# Side-chain swaps in a minibinder against a CopZ zinc binding domain-containing protein

Target, from Planctomycetota (possibly one domain of the protein): MNKAFCREPDGDTPPLCPACGHAGSAVGTVTLAAHVRPGRGDALGEPAYFCGTPSCDVAYFDLLERSIPVSDAHGLFWPKDPAAPLCACHGLTVDDVDRDLAEGVPTRVRTIVARAAAPDAACASTSADGRSCVARVQACYMRRRGAAGG

Starting binder, 75 residues: DEEDLEENFSEEELRIIKYLYRKMIIIWKGYKKGHISTGRYVYFINKIRAYLIENLGPRAWRVFKRWMYRYMAKN

Co-folded model of the target and the binder:
Amino acid sequence: MNKAFCREPDGDTPPLCPACGHAGSAVGTVTLAAHVRPGRGDALGEPAYFCGTPSCDVAYFDLLERSIPVSDAHGLFWPKDPAAPLCACHGLTVDDVDRDLAEGVPTRVRTIVARAAAPDAACASTSADGRSCVARVQACYMRRRGAAGG
Amino acid sequence: DEEDLEENFSEEELRIIKYLYRKMIIIWKGYKKGHISTGRYVYFINKIRAYLIENLGPRAWRVFKRWMYRYMAKN
């Protein structure tokens, strides 16, 4: 197929959070219904986006810059919610990642990646960003390994 | 305040905001029906926001957003 015919979705740079300016990740109505206090999620238009920035009070926003604060959301993951697991589906915590780093072998991280290899449609309802935690876990491990390695 | 925001614009400025609003309603309806991709929908909103802020100021963008939300809430 000619690349010119495939340009339709190329303008899909994720919109930026109105508070922090970082790119959001698209979420559907199932994710919003599962993670926003009843009656609050209908304040946003579609498409909606998750703001993953930990220092930012916005949890979800839309293209017209309406937002849902962290205080009206639940089931967020670390570091957006500092008390939450990094991976809610499998119960992996940031402490588990740090233990893997201290041991020099990513045993706990590898276990989660292997368990999550199957398709998982439940992520839309079980994860605050509607996505598998695998990429988030791997990124967390690599970032913390890089910071420790200096 | 809603009425105060609209009072800050000339008739020509309000006409420009209204023109862009009416165009965006058509685009939104196309998006809802699946005729316009999410990427193109985001592109049009971003272009309208940039135009309004740069040429008419951030208050024009606030008026536009308010009109869009009122329309979307009814439809």
């Amino acid at each position: 197929m000619n690349k010119a015919f495939c340009r339709e979705p190329d303008g899909d740079t994720p919109p930026l959070c109105p508070a922090c300016g970082h790119a959001g990740s698209a979420v559907g109505t199932v994710t919003l219904a599962a993670h926003v206090r009843p009656g609050r999620g209908d304040a946003l238009g579609e498409p909606a986006y998750f703001c993953g920035t930990p220092s930012c009070d916005v949890a979800y926003f839309d293209l017209l810059e309406r937002s849902i604060p962290v205080s009206d959301a639940h089931g967020l993951f670390w570091p957006k919610d500092p008390a939450a697991p990094l991976c809610a589906c499998h119960g992996l915590t940031v402490d588990d990642v740090d233990r893997d780093l201290a041991e020099g072998v990513p045993t706990r991280v590898r276990t989660i990646v292997a368990r999550a290899a199957a398709p998982d449609a439940a992520c839309a309802s079980t994860s605050a960003d509607g996505r598998s935690c695998v990429a988030r876990v791997q990124a967390c491990y690599m970032r913390r390994r890089g910071a420790a390695g200096g | 305040d809603e009425e105060d925001l609209e009072e800050n614009f000339s008739e020509e400025e309000l006409r420009i905001i209204k023109y862009l609003y009416r165009k965006m309603i058509i685009i939104w309806k196309g998006y809802k029906k699946g005729h316009i991709s999410t990427g193109r929908y985001v592109y049009f909103i971003n272009k309208i926001r940039a135009y309004l802020i740069e040429n008419l100021g951030p208050r024009a963008w606030r008026v536009f957003k308010r009109w869009m939300y009122r329309y979307m809430a009814k439809n």

The target site comprises strand residues Y49, E65 and R66 and loop residues P9, D10, G11, T13, P15, E46, P47, L63 and L64. The starting binder faces it with helices 2, 3 and 4. All structures and outcomes here are computed predictions, untested by experiment. Each mutant is compared with the template, the best design so far. Swapped residues always belong to the binder.

## K65M, Y69Q and M72I

All three helix 4 residues rest on target L64. K65 also forms a salt bridge with target E65, while Y69 hydrogen-bonds to target D62 and lies against R66. The mutant ranks worse.

M65 meets target L64 and E65, Q69 hydrogen-bonds to the L64 backbone, and I72 only grazes L64. New contacts from binder Y43 and M68 apparently fail to offset the lost charge pair and reduced packing.

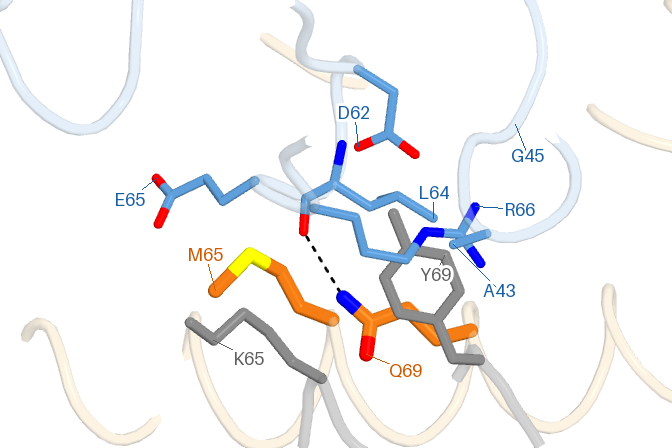
Y69Q and K65M near target D62, L64, E65 and R66, with old side chains gray, new ones orange and target residues blue. Dashes in these pictures mark polar contacts in a single prediction; only those that persist from model to model count as bonds in the text.

## M68E and Y69F

M68 brushes target L64, and Y69 contacts target D62, L64 and R66. The pair of swaps is predicted to diminish binding sharply.

No reliable pose emerges. A carboxylate beside the leucine may be unfavorable, and phenylalanine lacks the hydroxyl that bonds to target D62.

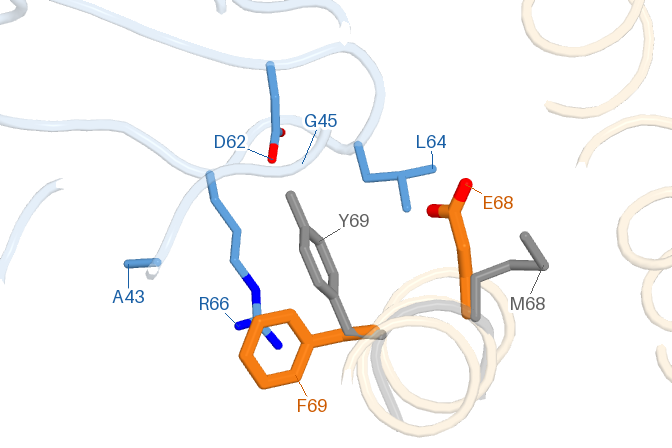
Y69F and M68E, overlaid on the template's pose, near target D62, L64 and R66.

## Y31R and S37D

Y31, in helix 2, lies on target P47, whereas loop residue S37 has no steady partner. A weaker binder is expected.

R31 reaches target E46 instead, and D37 stays clear of the target. An aromatic ring may suit the proline better than a flexible, charged chain does.

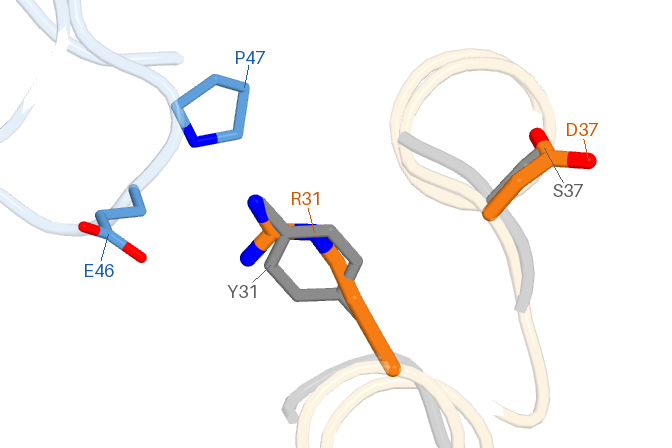
Y31R and S37D near target E46 and P47, with the old binder overlaid on the new pose.

## L20E and K23E

Neither helix 2 residue makes lasting contact with the target. The ranking is essentially unchanged.

E20 skims target M1 and E23 skims target K3, contacts probably too marginal to matter.

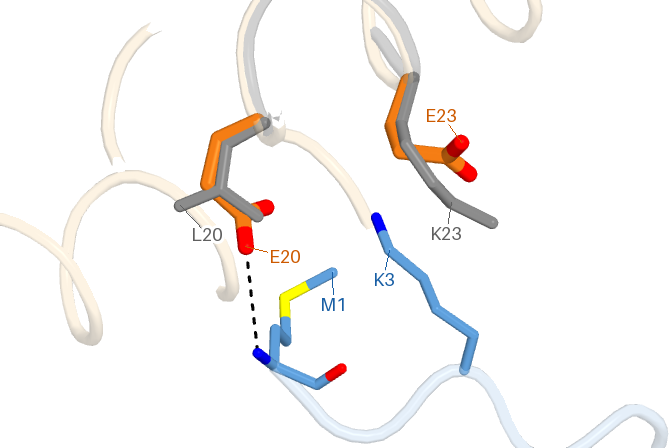
K23E and L20E near target M1 and K3, with the old binder overlaid on the new pose.

## Y31K, S37Y and R40S

Y31 covers target P47, S37 is free of the target, and R40 grazes target E8. This mutant ranks far worse.

Its placement is uncertain. Losing the ring over the proline may contribute, but the three effects cannot be separated.

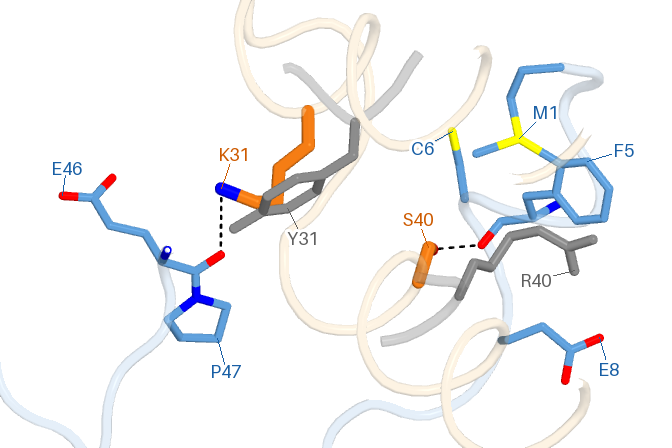
R40S and Y31K near target E8, E46 and P47.

## Y31H, K32M and Y69L

The two tyrosines contact target P47 and the D62, L64 and R66 patch, respectively, while K32 has no partner. Predicted binding stays about level.

In a shifted pose, H31 brushes target E46, M32 remains unengaged, and L69 packs against target L64 and R66. Neither tyrosine seems indispensable, and an aliphatic chain can apparently serve at position 69.

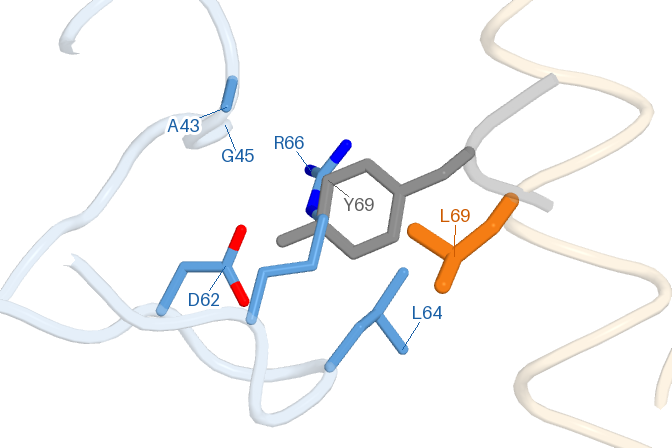
Y69L near target D62, L64 and R66.

## Y43R, N46L and I48A

None of these helix 3 residues touches the target consistently. The swaps are expected to enhance affinity, and all three enter the template.

R43 lightly meets target D12, L46 lightly meets target T13, and A48 makes no contact. Binder Y69 loses its hydrogen bond to target D62. Arginine may complement the acidic loop and leucine may stabilize the helix, but such faint contacts do not explain the gain.

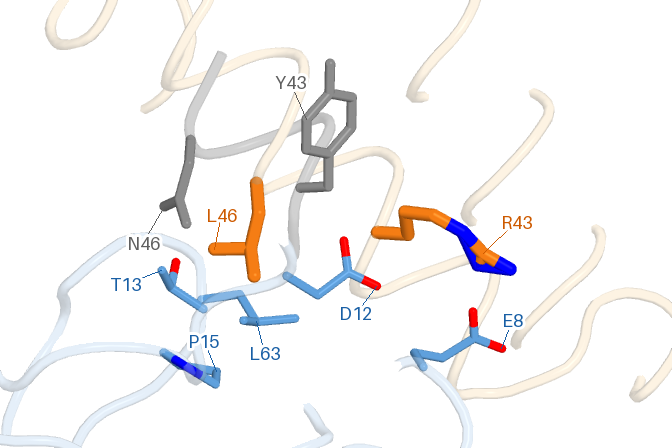
Y43R and N46L near target E8, D12, T13 and P15.

## R49K, W61L and Y69M

Target E65 holds a salt bridge with R49 and both a hydrogen bond and packing with W61. Y69 now leans on target R66. The mutant is expected to be a much weaker binder.

The pose moves. K49 keeps the bridge and adds a hydrogen bond to the target L63 backbone, and M69 meets target L64 and R66. L61 loses touch with the target, making the missing indole a plausible cause.

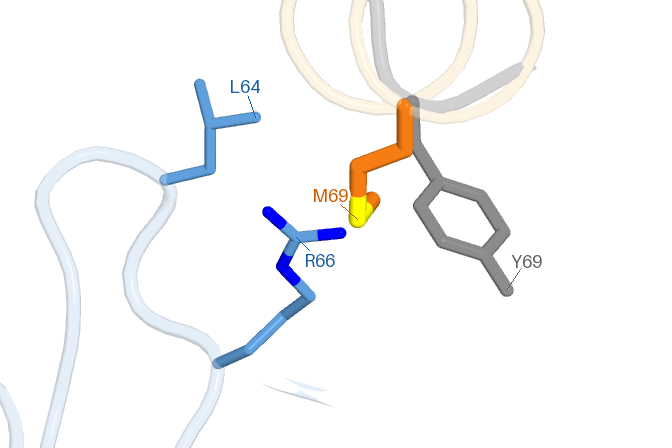
Y69M near target L64 and R66, with the old binder overlaid on the new pose.

## Y41F and I45Q

Y41 spans target P47 and L63, and I45 also presses on L63. A large loss of affinity is predicted.

The binder finds no dependable pose. A polar amide probably suits the leucine poorly, though the tyrosine hydroxyl could also matter.

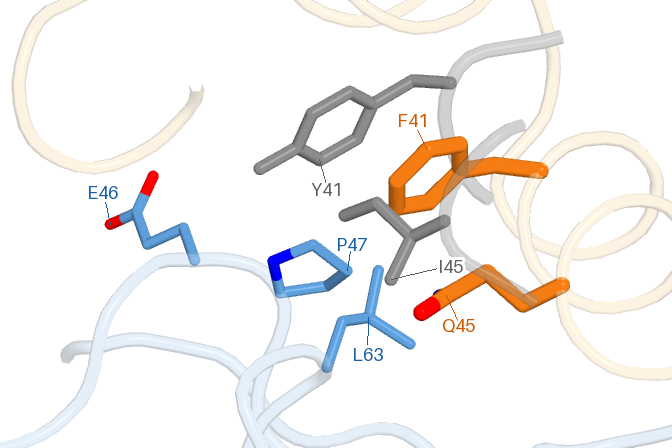
Y41F and I45Q near target E46, P47 and L63.

## V42I, K65S and Y69L

V42 sits against target L63, K65 against target L64 and E65, and Y69 against target R66. The combination ranks much worse.

No pose is well supported. Since Y69L was tolerated in an earlier mutant, suspicion falls on crowding at position 42 or on serine's inability to form the salt bridge.

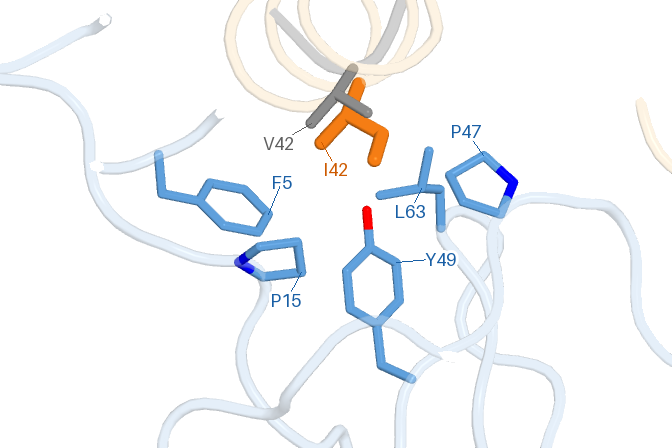
V42I, overlaid on the template's pose, near target P15, P47, Y49 and L63.

## Y31D, K65P and M68I

Y31 rests on target P47, K65 pairs with target E65, and both K65 and M68 now pack against target L64. These swaps are predicted to diminish binding greatly.

The complex is poorly defined. Proline removes the charge and probably disrupts helix 4, while aspartate may be repelled by target E46.

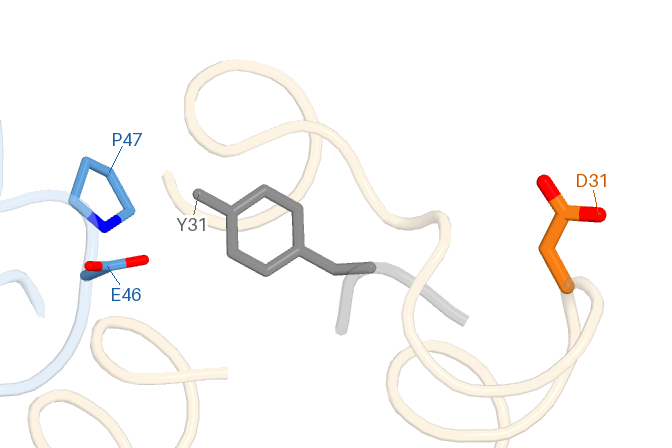
Y31D, overlaid on the template's pose, near target E46 and P47.

## I45Y and M72V

I45 contacts target L63, and M72 contacts target L64. The result is a far worse ranking.

Y45 reaches both leucines, and binder T38 and V42 pick up target P47 and P15, but V72 loses contact. Extra contacts are no guarantee: valine may be too short, or tyrosine too bulky.

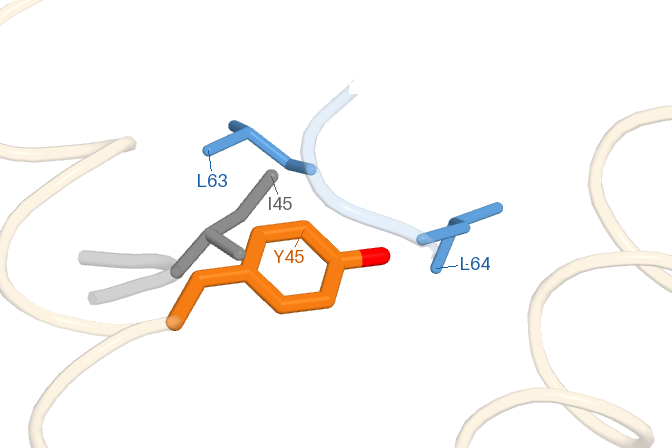
I45Y near target L63 and L64.

## Y41R and I45V

Both original residues pack against target L63, and Y41 also covers P47. The swaps are expected to reduce affinity severely.

No convincing pose results. A charge at position 41 and a shorter chain at 45 probably weaken the nonpolar cover of the leucine.

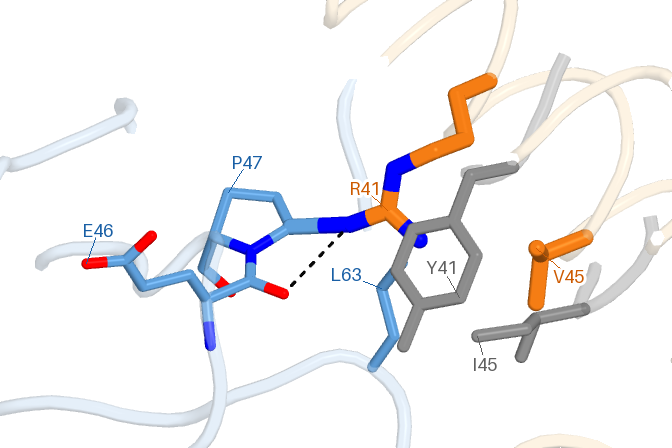
Y41R and I45V near target E46, P47 and L63.

## V42L and I45Y

V42 and I45 share target L63. This mutant, too, ranks far below the template.

Its position on the target is unresolved. Both replacements are larger and may overfill the space, consistent with the other mutant carrying I45Y.

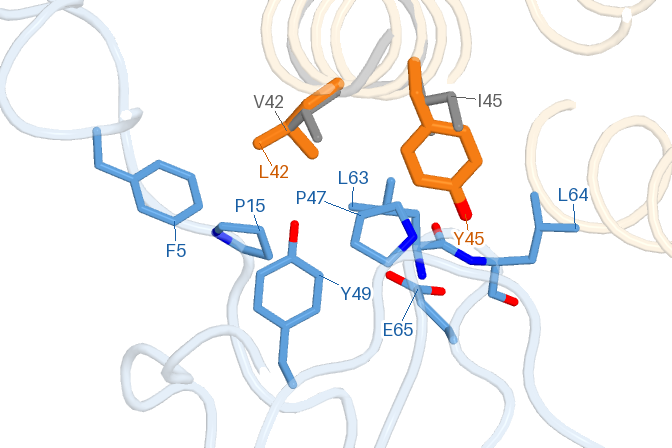
V42L and I45Y, overlaid on the template's pose, near target P15, L63 and L64.

## V42F, L46D and R49Q

V42 touches target L63, L46 grazes target T13, and R49 pairs with target E65. Much weaker binding is predicted.

There is no trustworthy pose. Added bulk, a negative charge near an acidic loop and a missing salt bridge could each be responsible.

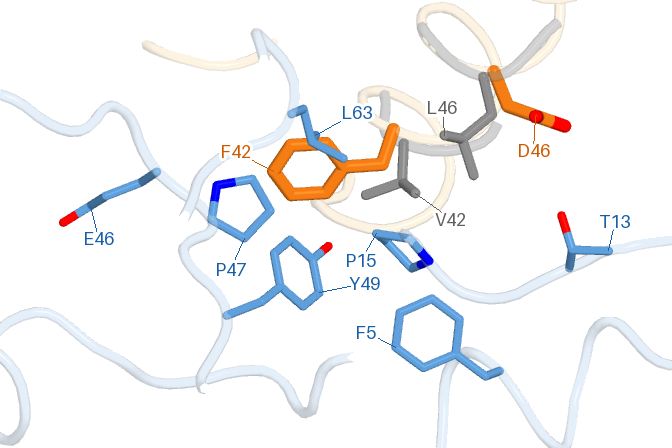
V42F and L46D, overlaid on the template's pose, near target T13, P15 and L63.

## Y19E and Y69I

Y19, in helix 2, lies away from the interface, and Y69 leans on target R66. The mutant is expected to be a stronger binder, and both swaps join the template.

The pose shifts, with I69 packing against both target L64 and R66 while E19 remains unengaged. A compact nonpolar chain may fit well between the leucine and the arginine's aliphatic stem, although an indirect effect of E19 cannot be excluded.

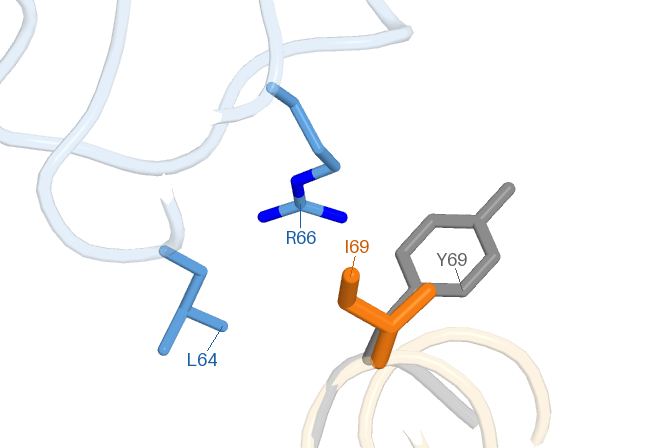
Y69I near target L64 and R66.

## R40K and R49V

R40 has no steady partner in this template, whereas R49 bridges to target E65. The ranking drops steeply.

No clear pose is found. R40K conserves charge, so the lost salt bridge is the likelier cause.

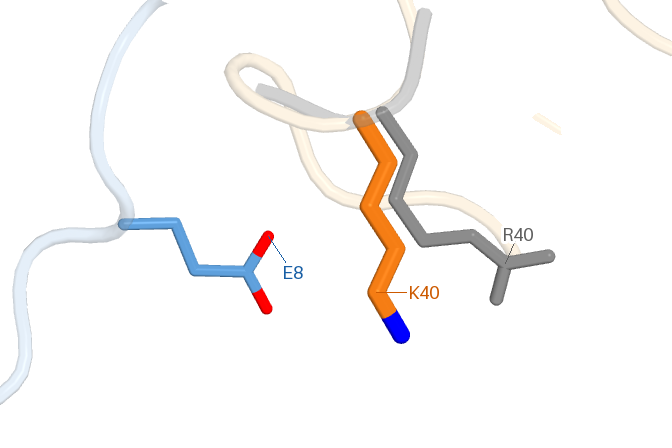
R40K, overlaid on the template's pose, near target E8.

## L20E, F44Q and K47G

L20 in helix 2 and F44 and K47 in helix 3 all lack steady target contacts. Predicted affinity hardly changes.

The replacements make none either, which probably explains the tolerance.

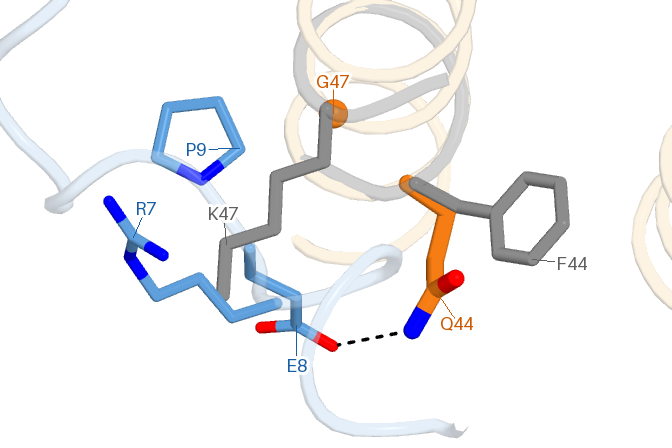
K47G and F44Q near target R7, E8 and P9, with the old binder overlaid on the new pose.

## The overall best design

The best design carries Y19E, Y43R, N46L, I48A and Y69I. It ranks far better than the start, and its interface is predicted with confidence.

Sequence: DEEDLEENFSEEELRIIKELYRKMIIIWKGYKKGHISTGRYVRFILKARAYLIENLGPRAWRVFKRWMIRYMAKN

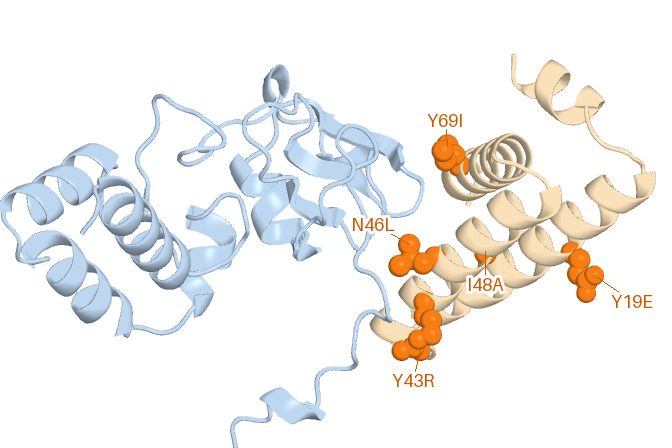
The final complex, with the target pale blue, the binder pale orange and side chains that differ from the start as orange spheres.

## What this target wants

The predictions favor nonpolar cover for target L63 and L64 with polar partners for target E65. Since every mutant combines swaps, individual preferences remain inferences.

Target L63 is best served by binder Y41, V42 and I45, and every mutant that enlarges, shrinks or changes the polarity of these ranks far worse. Target L64 is covered by the binder's flexible M68 and M72 and compact I69. At the edge, binder L46 packs against target P15, and Y31 against target E46 and P47, where histidine also seems tolerable.

For target E65, the predictions favor positive charges at binder positions 49 and 65, together with the indole of W61. They disfavor removing those partners, placing charges on the nonpolar face or putting proline in helix 4. Binder positions 20, 23, 44 and 47 appear to leave room for variation.